The target is a BolA family transcriptional regulator from Alphaproteobacteria.

Target sequence: MSAMAAAIETKLREAFAPQSLIVRDVSANHAGHAGARPGGQTHFEVEIACAAFNGLNRLAMHRAVMGQLDDEFAGTLHALNIKAKGVTED

Starting nanobody, numbered sequentially rather than by an antibody scheme: EVQLVESGGGLVQPGGSLRLSCVGSGRTSDIFFIGWYRQAPGQEPEFLARILDDGSTYYADSVKGRFTISRDLAKSTVYLQMDYLKPEDTAVYYCNAILLRGSGPAWGQGTQVTVSS

Co-folded model of the target and the binder:
Amino acid sequence: MSAMAAAIETKLREAFAPQSLIVRDVSANHAGHAGARPGGQTHFEVEIACAAFNGLNRLAMHRAVMGQLDDEFAGTLHALNIKAKGVTED
Amino acid sequence: EVQLVESGGGLVQPGGSLRLSCVGSGRTSDIFFIGWYRQAPGQEPEFLARILDDGSTYYADSVKGRFTISRDLAKSTVYLQMDYLKPEDTAVYYCNAILLRGSGPAWGQGTQVTVSS
């Protein structure tokens, strides 16, 4: 697991105590695209399910996740695909 | 940059009530929402309730109808009123703040609630 993936995972586990969390470095799929860098660590996918998101719409869940990662976006993080949901709701 | 302190825990008999406080200091204007969690020894944290910056609230089914979250913006304080307490409500209670921008969440140190005869 890359250092950026570990940082994202640590931040999100600490913030939301999620029931499930998967962080994937997908930078290799974007090599040669805008925001790509040698060494990668620029593009990530996050799947997160937590009870704190129950009753929030998709935009609110994305804002909550994005707001935790200012340091990461100031570093190599360029793009983040977020799949967020509550635990007991659709 | 945001610090939270919980208070109001203690020992109470079944059927009793407690009101917890979560006092914020620092850059509290960055807060998107405040949530309450509890954790009993050997268990995962359980989400209880949330109040958003617009005042809207949400409650977990396990506490709906017994717990009420509210706030006093002038005091930078969020409250959790807990009524009809049961032994299974025994836990350390934590508040946290999820920020609109920042370097991660703010959590308090927790306050013990014990419901026992």

All structures and effects on binding here are computed predictions, and none has been confirmed by experiment.

Problem: What are F33L in the nanobody's CDR1 and S103D in its CDR3 likely to do to binding?

Solution: Likely diminish it greatly. In the starting design, Phe33 only grazes the target's Phe16, Ala52, Leu56 and Ala64, while Ser103 hydrogen-bonds to its Asp71. The mutant cannot be placed reliably on the target. An aspartate beside Asp71 may be repelled, but the smaller Leu33 could also be responsible.

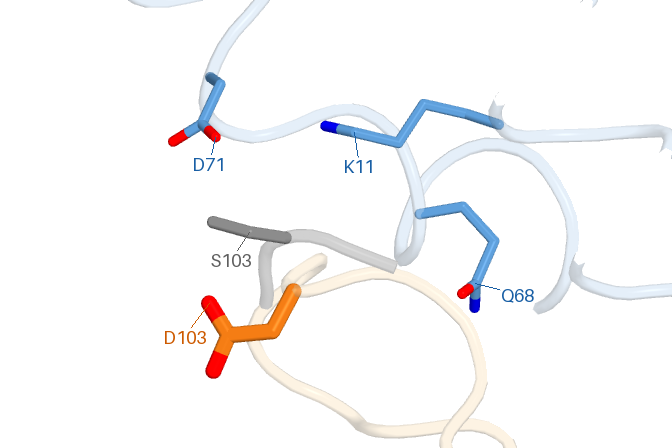
S103D overlaid on the earlier pose near Lys11, Gln68 and Asp71, with the old side chain gray, the new one orange and target residues blue. In every panel, a dashed line is a polar contact in that particular model; the description keeps to bonds found in a majority of the models.

Problem: If L52T were adopted in CDR2, would it be worth keeping for binding purposes?

Solution: Yes, predicted binding improves with it. Leu52 packs against the target's Leu56, which the smaller, more polar threonine only brushes. The contacts do not explain the gain, though they suggest that this hydrophobic pairing is dispensable. The mutant becomes the parent sequence, the design on which further mutations are made.

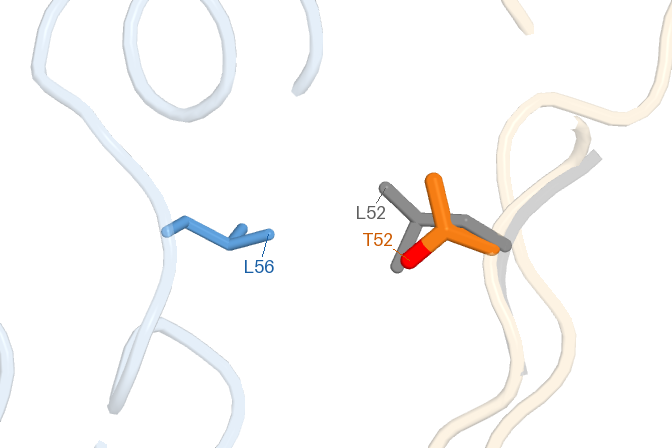
L52T beside the target's Leu56.

Problem: Do L100F and G102S, both in CDR3, render the binder less effective at binding the target?

Solution: No, more effective, by prediction. Leu100 scarcely reaches the target's Gly67, whereas Phe100 lies against its Arg63, and aromatic rings pair well with arginine. Ser102 retains glycine's backbone-to-backbone hydrogen bonds with the target's Gly67 and Asp70, and adds bonds to Gln68 and the Gly67 backbone. Either mutation could supply the gain, and both join L52T in the parent sequence.

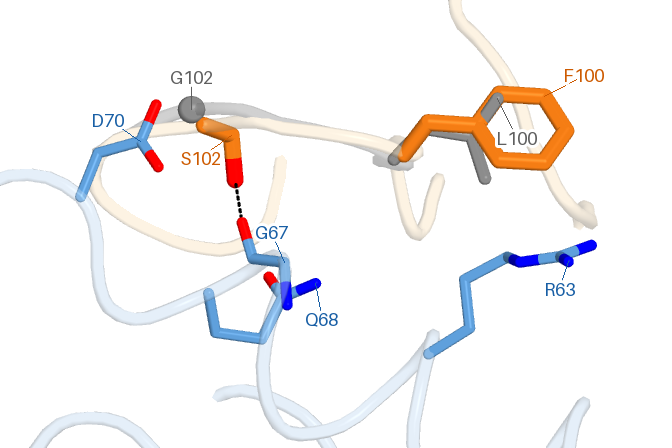
L100F and G102S with the target's Arg63, Gly67, Gln68 and Asp70.

Problem: Would S103H and G104S in CDR3 tighten or loosen the grip on the target?

Solution: Loosen it considerably, the prediction says. Ser103 hydrogen-bonds to the target's Asp71 and, through its own backbone, to Lys11, both of which Gly104's neighbor loses on becoming histidine. Gly104 lightly touches the target's Lys11 and Gln68, while Ser104 finds no lasting contact. The binder's Ser102 also loses three hydrogen bonds, so the larger side chains may together unsettle the loop.

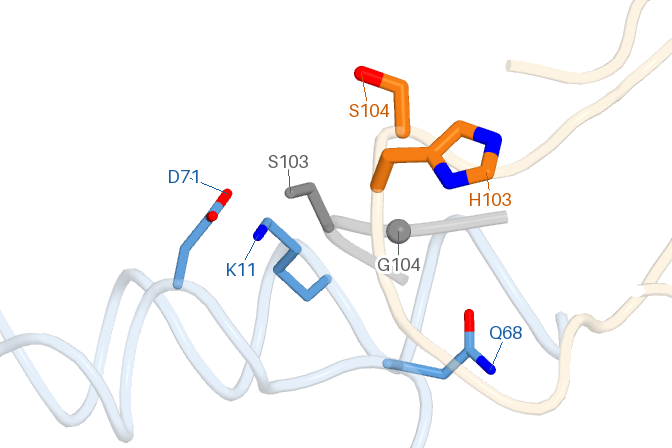
S103H and G104S near the target's Lys11, Gln68 and Asp71.

Problem: What is Y58H in CDR2 likely to do to binding?

Solution: Likely diminish it. Tyr58 rests on Asn54 and Gly55 in a target loop, but histidine reaches only Asn54. Glycine leaves its backbone exposed to a flat ring, and the smaller histidine probably covers that surface less well.

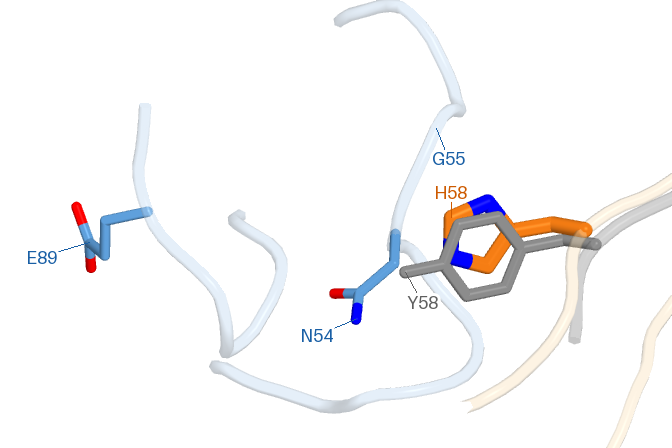
Y58H with the target's Asn54, Gly55 and Glu89.

Problem: If S103H and P105A were adopted in CDR3, would they be worth keeping?

Solution: No, predicted binding declines with them. His103 again gives up serine's bonds to the target's Lys11 and Asp71. Pro105 packs on the target's Glu14 and Ala15, while Ala105 keeps Ala15 and bonds to Gln68 through its backbone. The binder's Phe33 gains packing on Ala52, but Phe32 leaves Arg63 and Ser102 loses two hydrogen bonds. Histidine is a suspect in both mutants that carry it, though neither isolates it.

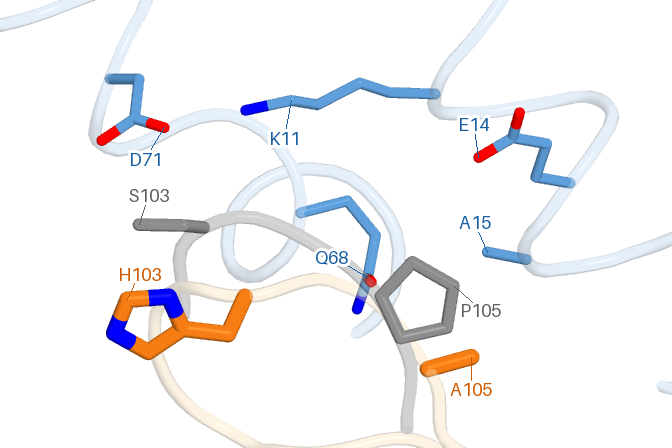
S103H and P105A near the target's Lys11, Glu14, Ala15, Gln68 and Asp71.

Problem: Does G104R in CDR3 render the binder less effective at binding the target?

Solution: Yes, it is predicted to be less effective. Glycine's faint contacts with the target's Lys11 and Gln68 vanish, and arginine finds no steady partner. Nearby Ser102 loses a bond to each of the target's Gly67 and Asp70. A long, positive side chain may fit poorly here, close to the target's lysine.

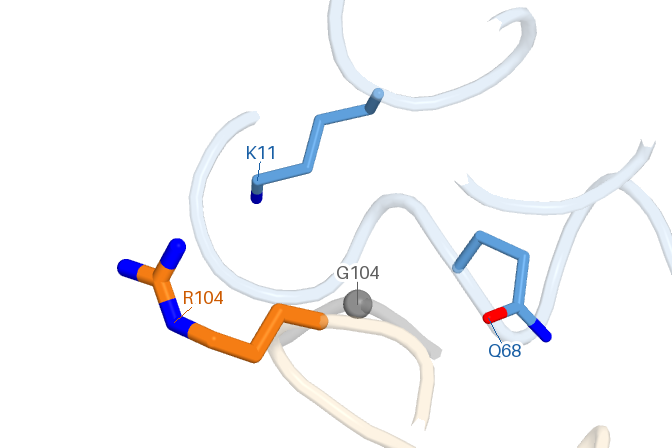
G104R near the target's Lys11 and Gln68.

Problem: Would R101K in CDR3 tighten or loosen the grip on the target?

Solution: Likely loosen it. Arg101 forms a salt bridge with the target's Asp70, whereas lysine merely rests against it. The charge is unchanged, so the difference may lie in arginine's reach and its flat, two-pronged fit to a carboxylate.

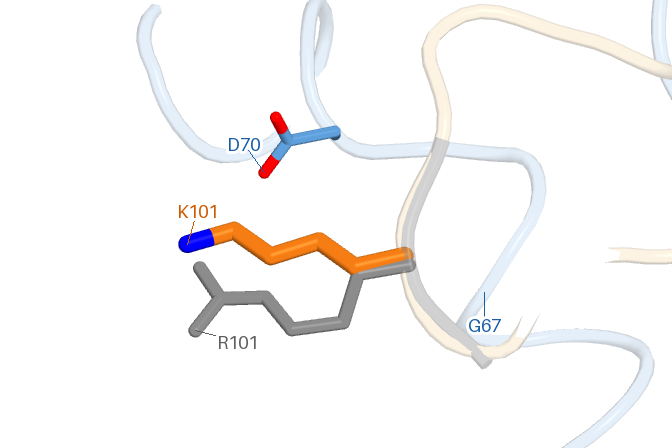
R101K with the target's Gly67 and Asp70.

Problem: What are Y58F in CDR2 and S102Y in CDR3 likely to do to binding?

Solution: Likely diminish it sharply. Phe58 preserves tyrosine's packing on the target's Asn54 and Gly55. Tyr102 packs on the target's Lys11 and Gln68 but retains only one of serine's hydrogen bonds, the backbone link to Gly67. The binder's Ser103 loses both its bonds, and Asn96 loses its bond to the target's Ala15 backbone, although Phe33 gains Ala52. Crowding by Tyr102 is the likelier cause, but the pair leaves that unproven.

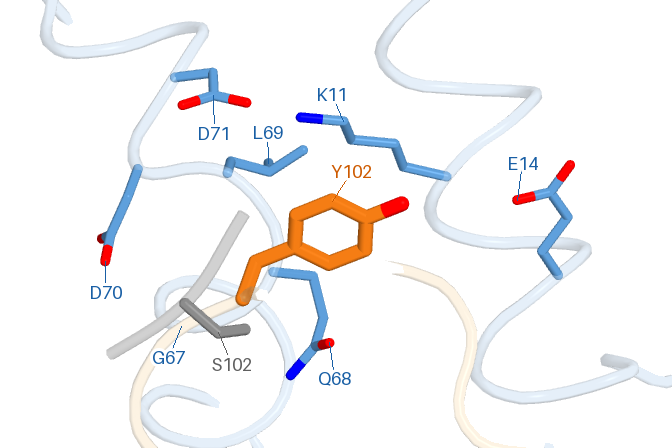
S102Y among the target's Lys11, Glu14, Gly67, Gln68, Asp70 and Asp71.

Problem: If F100Y and S103P were adopted in CDR3, would they be worth keeping?

Solution: No, predicted binding declines steeply. Tyr100 packs on the target's Arg63 just as phenylalanine does. Pro103, with neither a hydroxyl nor a backbone NH, loses serine's bonds to the target's Lys11 and Asp71. The binder's Asn96 releases Ala15, and Ser102 loses its backbone link to Asp70 while shifting its Gln68 bond to that residue's backbone. Proline seems the more disruptive of the two changes.

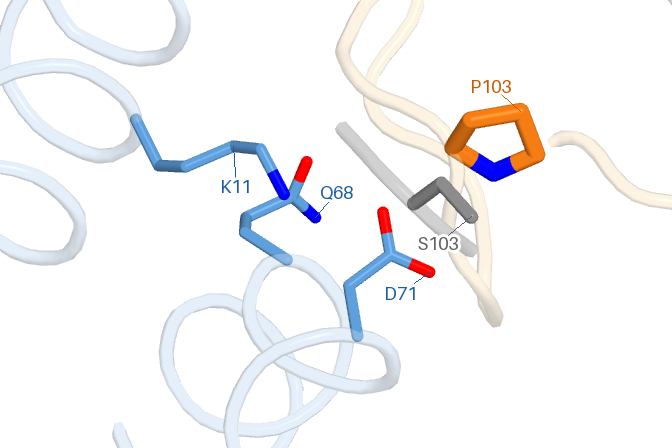
S103P near the target's Lys11, Gln68 and Asp71.

Problem: Does R50M in CDR2 render the binder less effective at binding the target?

Solution: Yes, far less effective in the prediction. Arg50 hydrogen-bonds to the backbone of the target's Ala52 and Asn54 and packs on Leu56. With methionine, no trustworthy binding arrangement emerges. Methionine offers hydrophobic length but cannot donate hydrogen bonds to backbone carbonyls, which suggests that arginine's polar tip anchors this side of the interface.

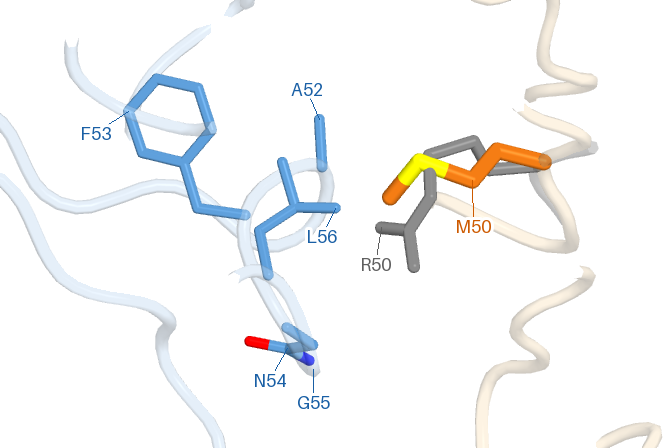
R50M beside the target's Ala52, Phe53, Asn54, Gly55 and Leu56.

Problem: Would N96Y and I98V in CDR3 tighten or loosen the grip on the target?

Solution: Loosen it drastically, as modelled. Asn96 hydrogen-bonds to the backbone of the target's Ala15, and Ile98 nestles against Ala15, Phe16, Ala64 and Gln68. The mutant has no dependable docked position. Tyrosine may be too large for asparagine's place, valine too short to fill isoleucine's, or both.

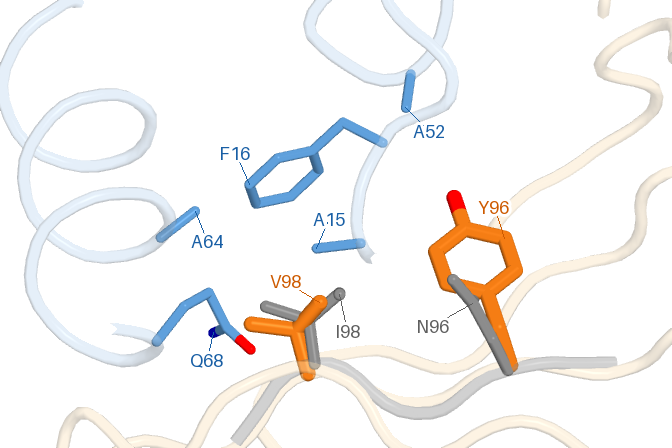
N96Y and I98V overlaid on the earlier pose, with the target's Ala15, Phe16, Ala52, Ala64 and Gln68.

Problem: What is F32V in CDR1 likely to do to binding?

Solution: Likely diminish it severely. Phe32 covers Ala60, Arg63 and Ala64 on a target helix, while valine just skims Ala60. The binder's Phe33 picks up packing on the target's Phe16, Ala52 and Phe53, but Tyr58 leaves Gly55 and Ser102 loses its Gln68 bond. The small alanines leave a flat surface that apparently needs a broad side chain to cover it.

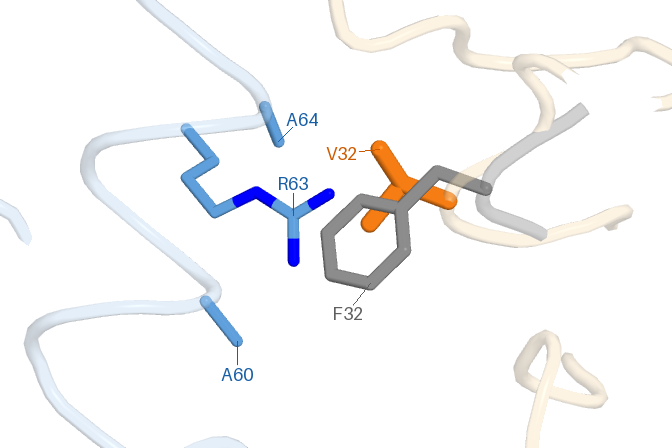
F32V against the target's Ala60, Arg63 and Ala64.

Problem: If R101N and S103T were adopted in CDR3, would they be worth keeping?

Solution: Not especially; predicted binding barely changes, and the parent sequence stands. Asn101 gives up the salt bridge and only brushes the target's Gly67 and Asp70. Thr103 keeps the backbone bond to the target's Lys11 and packs on Asp71 instead of bonding to it. The salt bridge is thus expendable in this pairing, so its loss may not fully explain R101K, unless threonine compensates here.

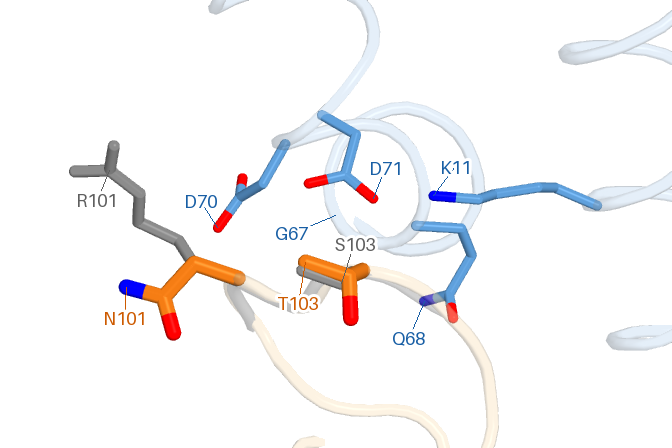
R101N and S103T with the target's Lys11, Gly67, Gln68, Asp70 and Asp71.

Problem: Do Y58T in CDR2 and S102H in CDR3 render the binder less effective at binding the target?

Solution: Yes, they are expected to make it much less effective. Thr58 keeps the target's Asn54 but loses Gly55. His102 trades serine's network with Gly67, Gln68 and Asp70 for a bond and packing with Asp70 alone. The binder's Ser103 loses both bonds and Phe32 leaves Arg63, despite new contacts from Phe33 to Phe16 and Ala52 and from Tyr37 to the Phe16 backbone. Less coverage at 58 and more bulk at 102 may both contribute.

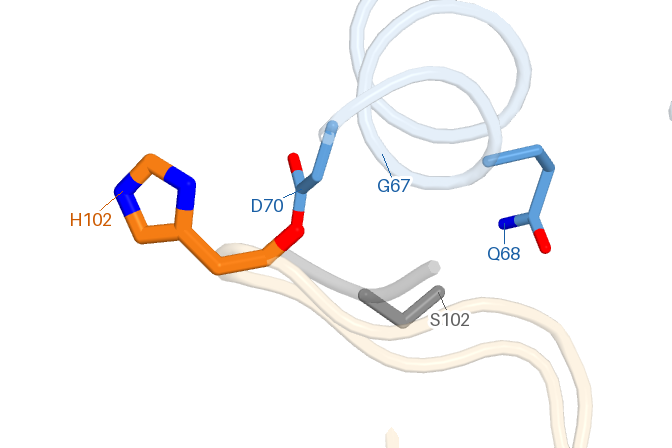
S102H with the target's Gly67, Gln68 and Asp70.

Problem: Would R101K and P105A in CDR3 tighten or loosen the grip on the target?

Solution: Likely loosen it a great deal. Lys101 loses the salt bridge and hardly touches the target's Asp70. Ala105 gives up the target's Glu14, keeps Ala15 and gains a backbone bond to Gln68. The binder's Ser102 loses both bonds to Gly67, and Phe32 leaves Arg63. The decline exceeds that of R101K alone, so P105A appears harmful in this setting, perhaps by relaxing the loop.

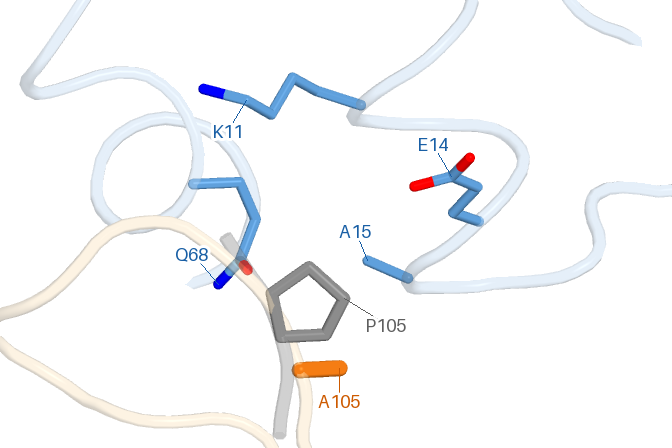
P105A near the target's Lys11, Glu14, Ala15 and Gln68.

Problem: What are G104S and P105A in CDR3 likely to do to binding?

Solution: Likely enhance it. Ser104 lacks even glycine's light contacts with the target's Lys11 and Gln68, and Ala105 keeps Glu14 but not Ala15. The binder's Ser102 also sheds three hydrogen bonds, so the contacts do not account for the gain. Each mutation appears in poorer mutants with other partners. Perhaps replacing flexible glycine and rigid proline together lets the loop adopt a more comfortable shape. Both enter the parent sequence.

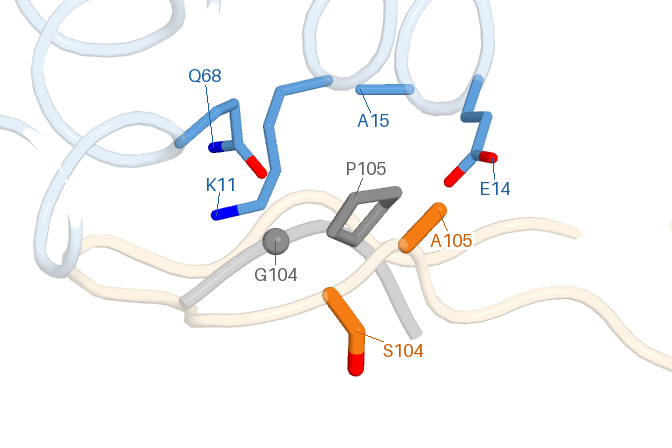
G104S and P105A near the target's Lys11, Glu14, Ala15 and Gln68.

The best design overall carries L52T, L100F, G102S, G104S and P105A. It has a confidently modelled interface and is predicted to bind far better than the starting nanobody.

Final sequence: EVQLVESGGGLVQPGGSLRLSCVGSGRTSDIFFIGWYRQAPGQEPEFLARITDDGSTYYADSVKGRFTISRDLAKSTVYLQMDYLKPEDTAVYYCNAILFRSSSAAWGQGTQVTVSS

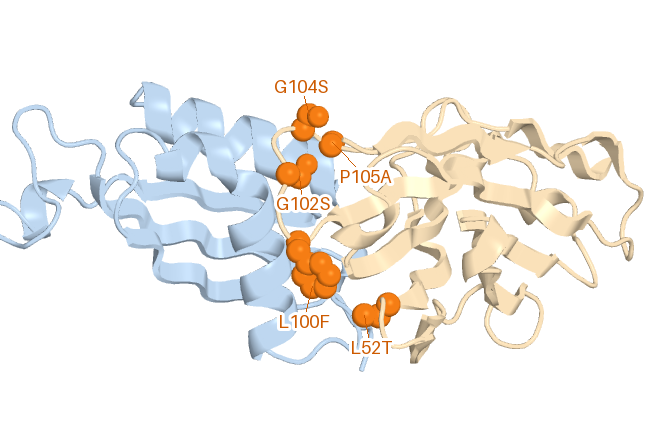
The final complex, with the target pale blue, the binder pale orange and side chains that differ from the start as orange spheres.

For this target, the predictions favor a broad aromatic at binder position 32 over the helix bearing Ala60, Arg63 and Ala64, arginine at 50 to bond with the backbone of Ala52 and Asn54, and a large ring at 58 over Asn54 and Gly55. Threonine outperforms leucine at 52. The binder's Asn96 and Ile98 are best retained beside the target's Ala15 and Phe16, although they are tested only together. Its Phe47, Leu99 and Trp107 also make contacts, but their importance is untested.

Further along CDR3, the predictions favor Phe100 against the target's Arg63, arginine over lysine at 101 facing Asp70, and small residues from 102 to 105. Serine suits 102 beside Gly67, and serine, or possibly threonine, suits 103 beside Lys11 and Asp71. Ser104 and Ala105 are favored as a pair. The changes to avoid are shrinking the side chains at 32 or 58, removing the polar tip at 50, placing bulky residues at 102 to 104, and probably putting aspartate or proline at 103.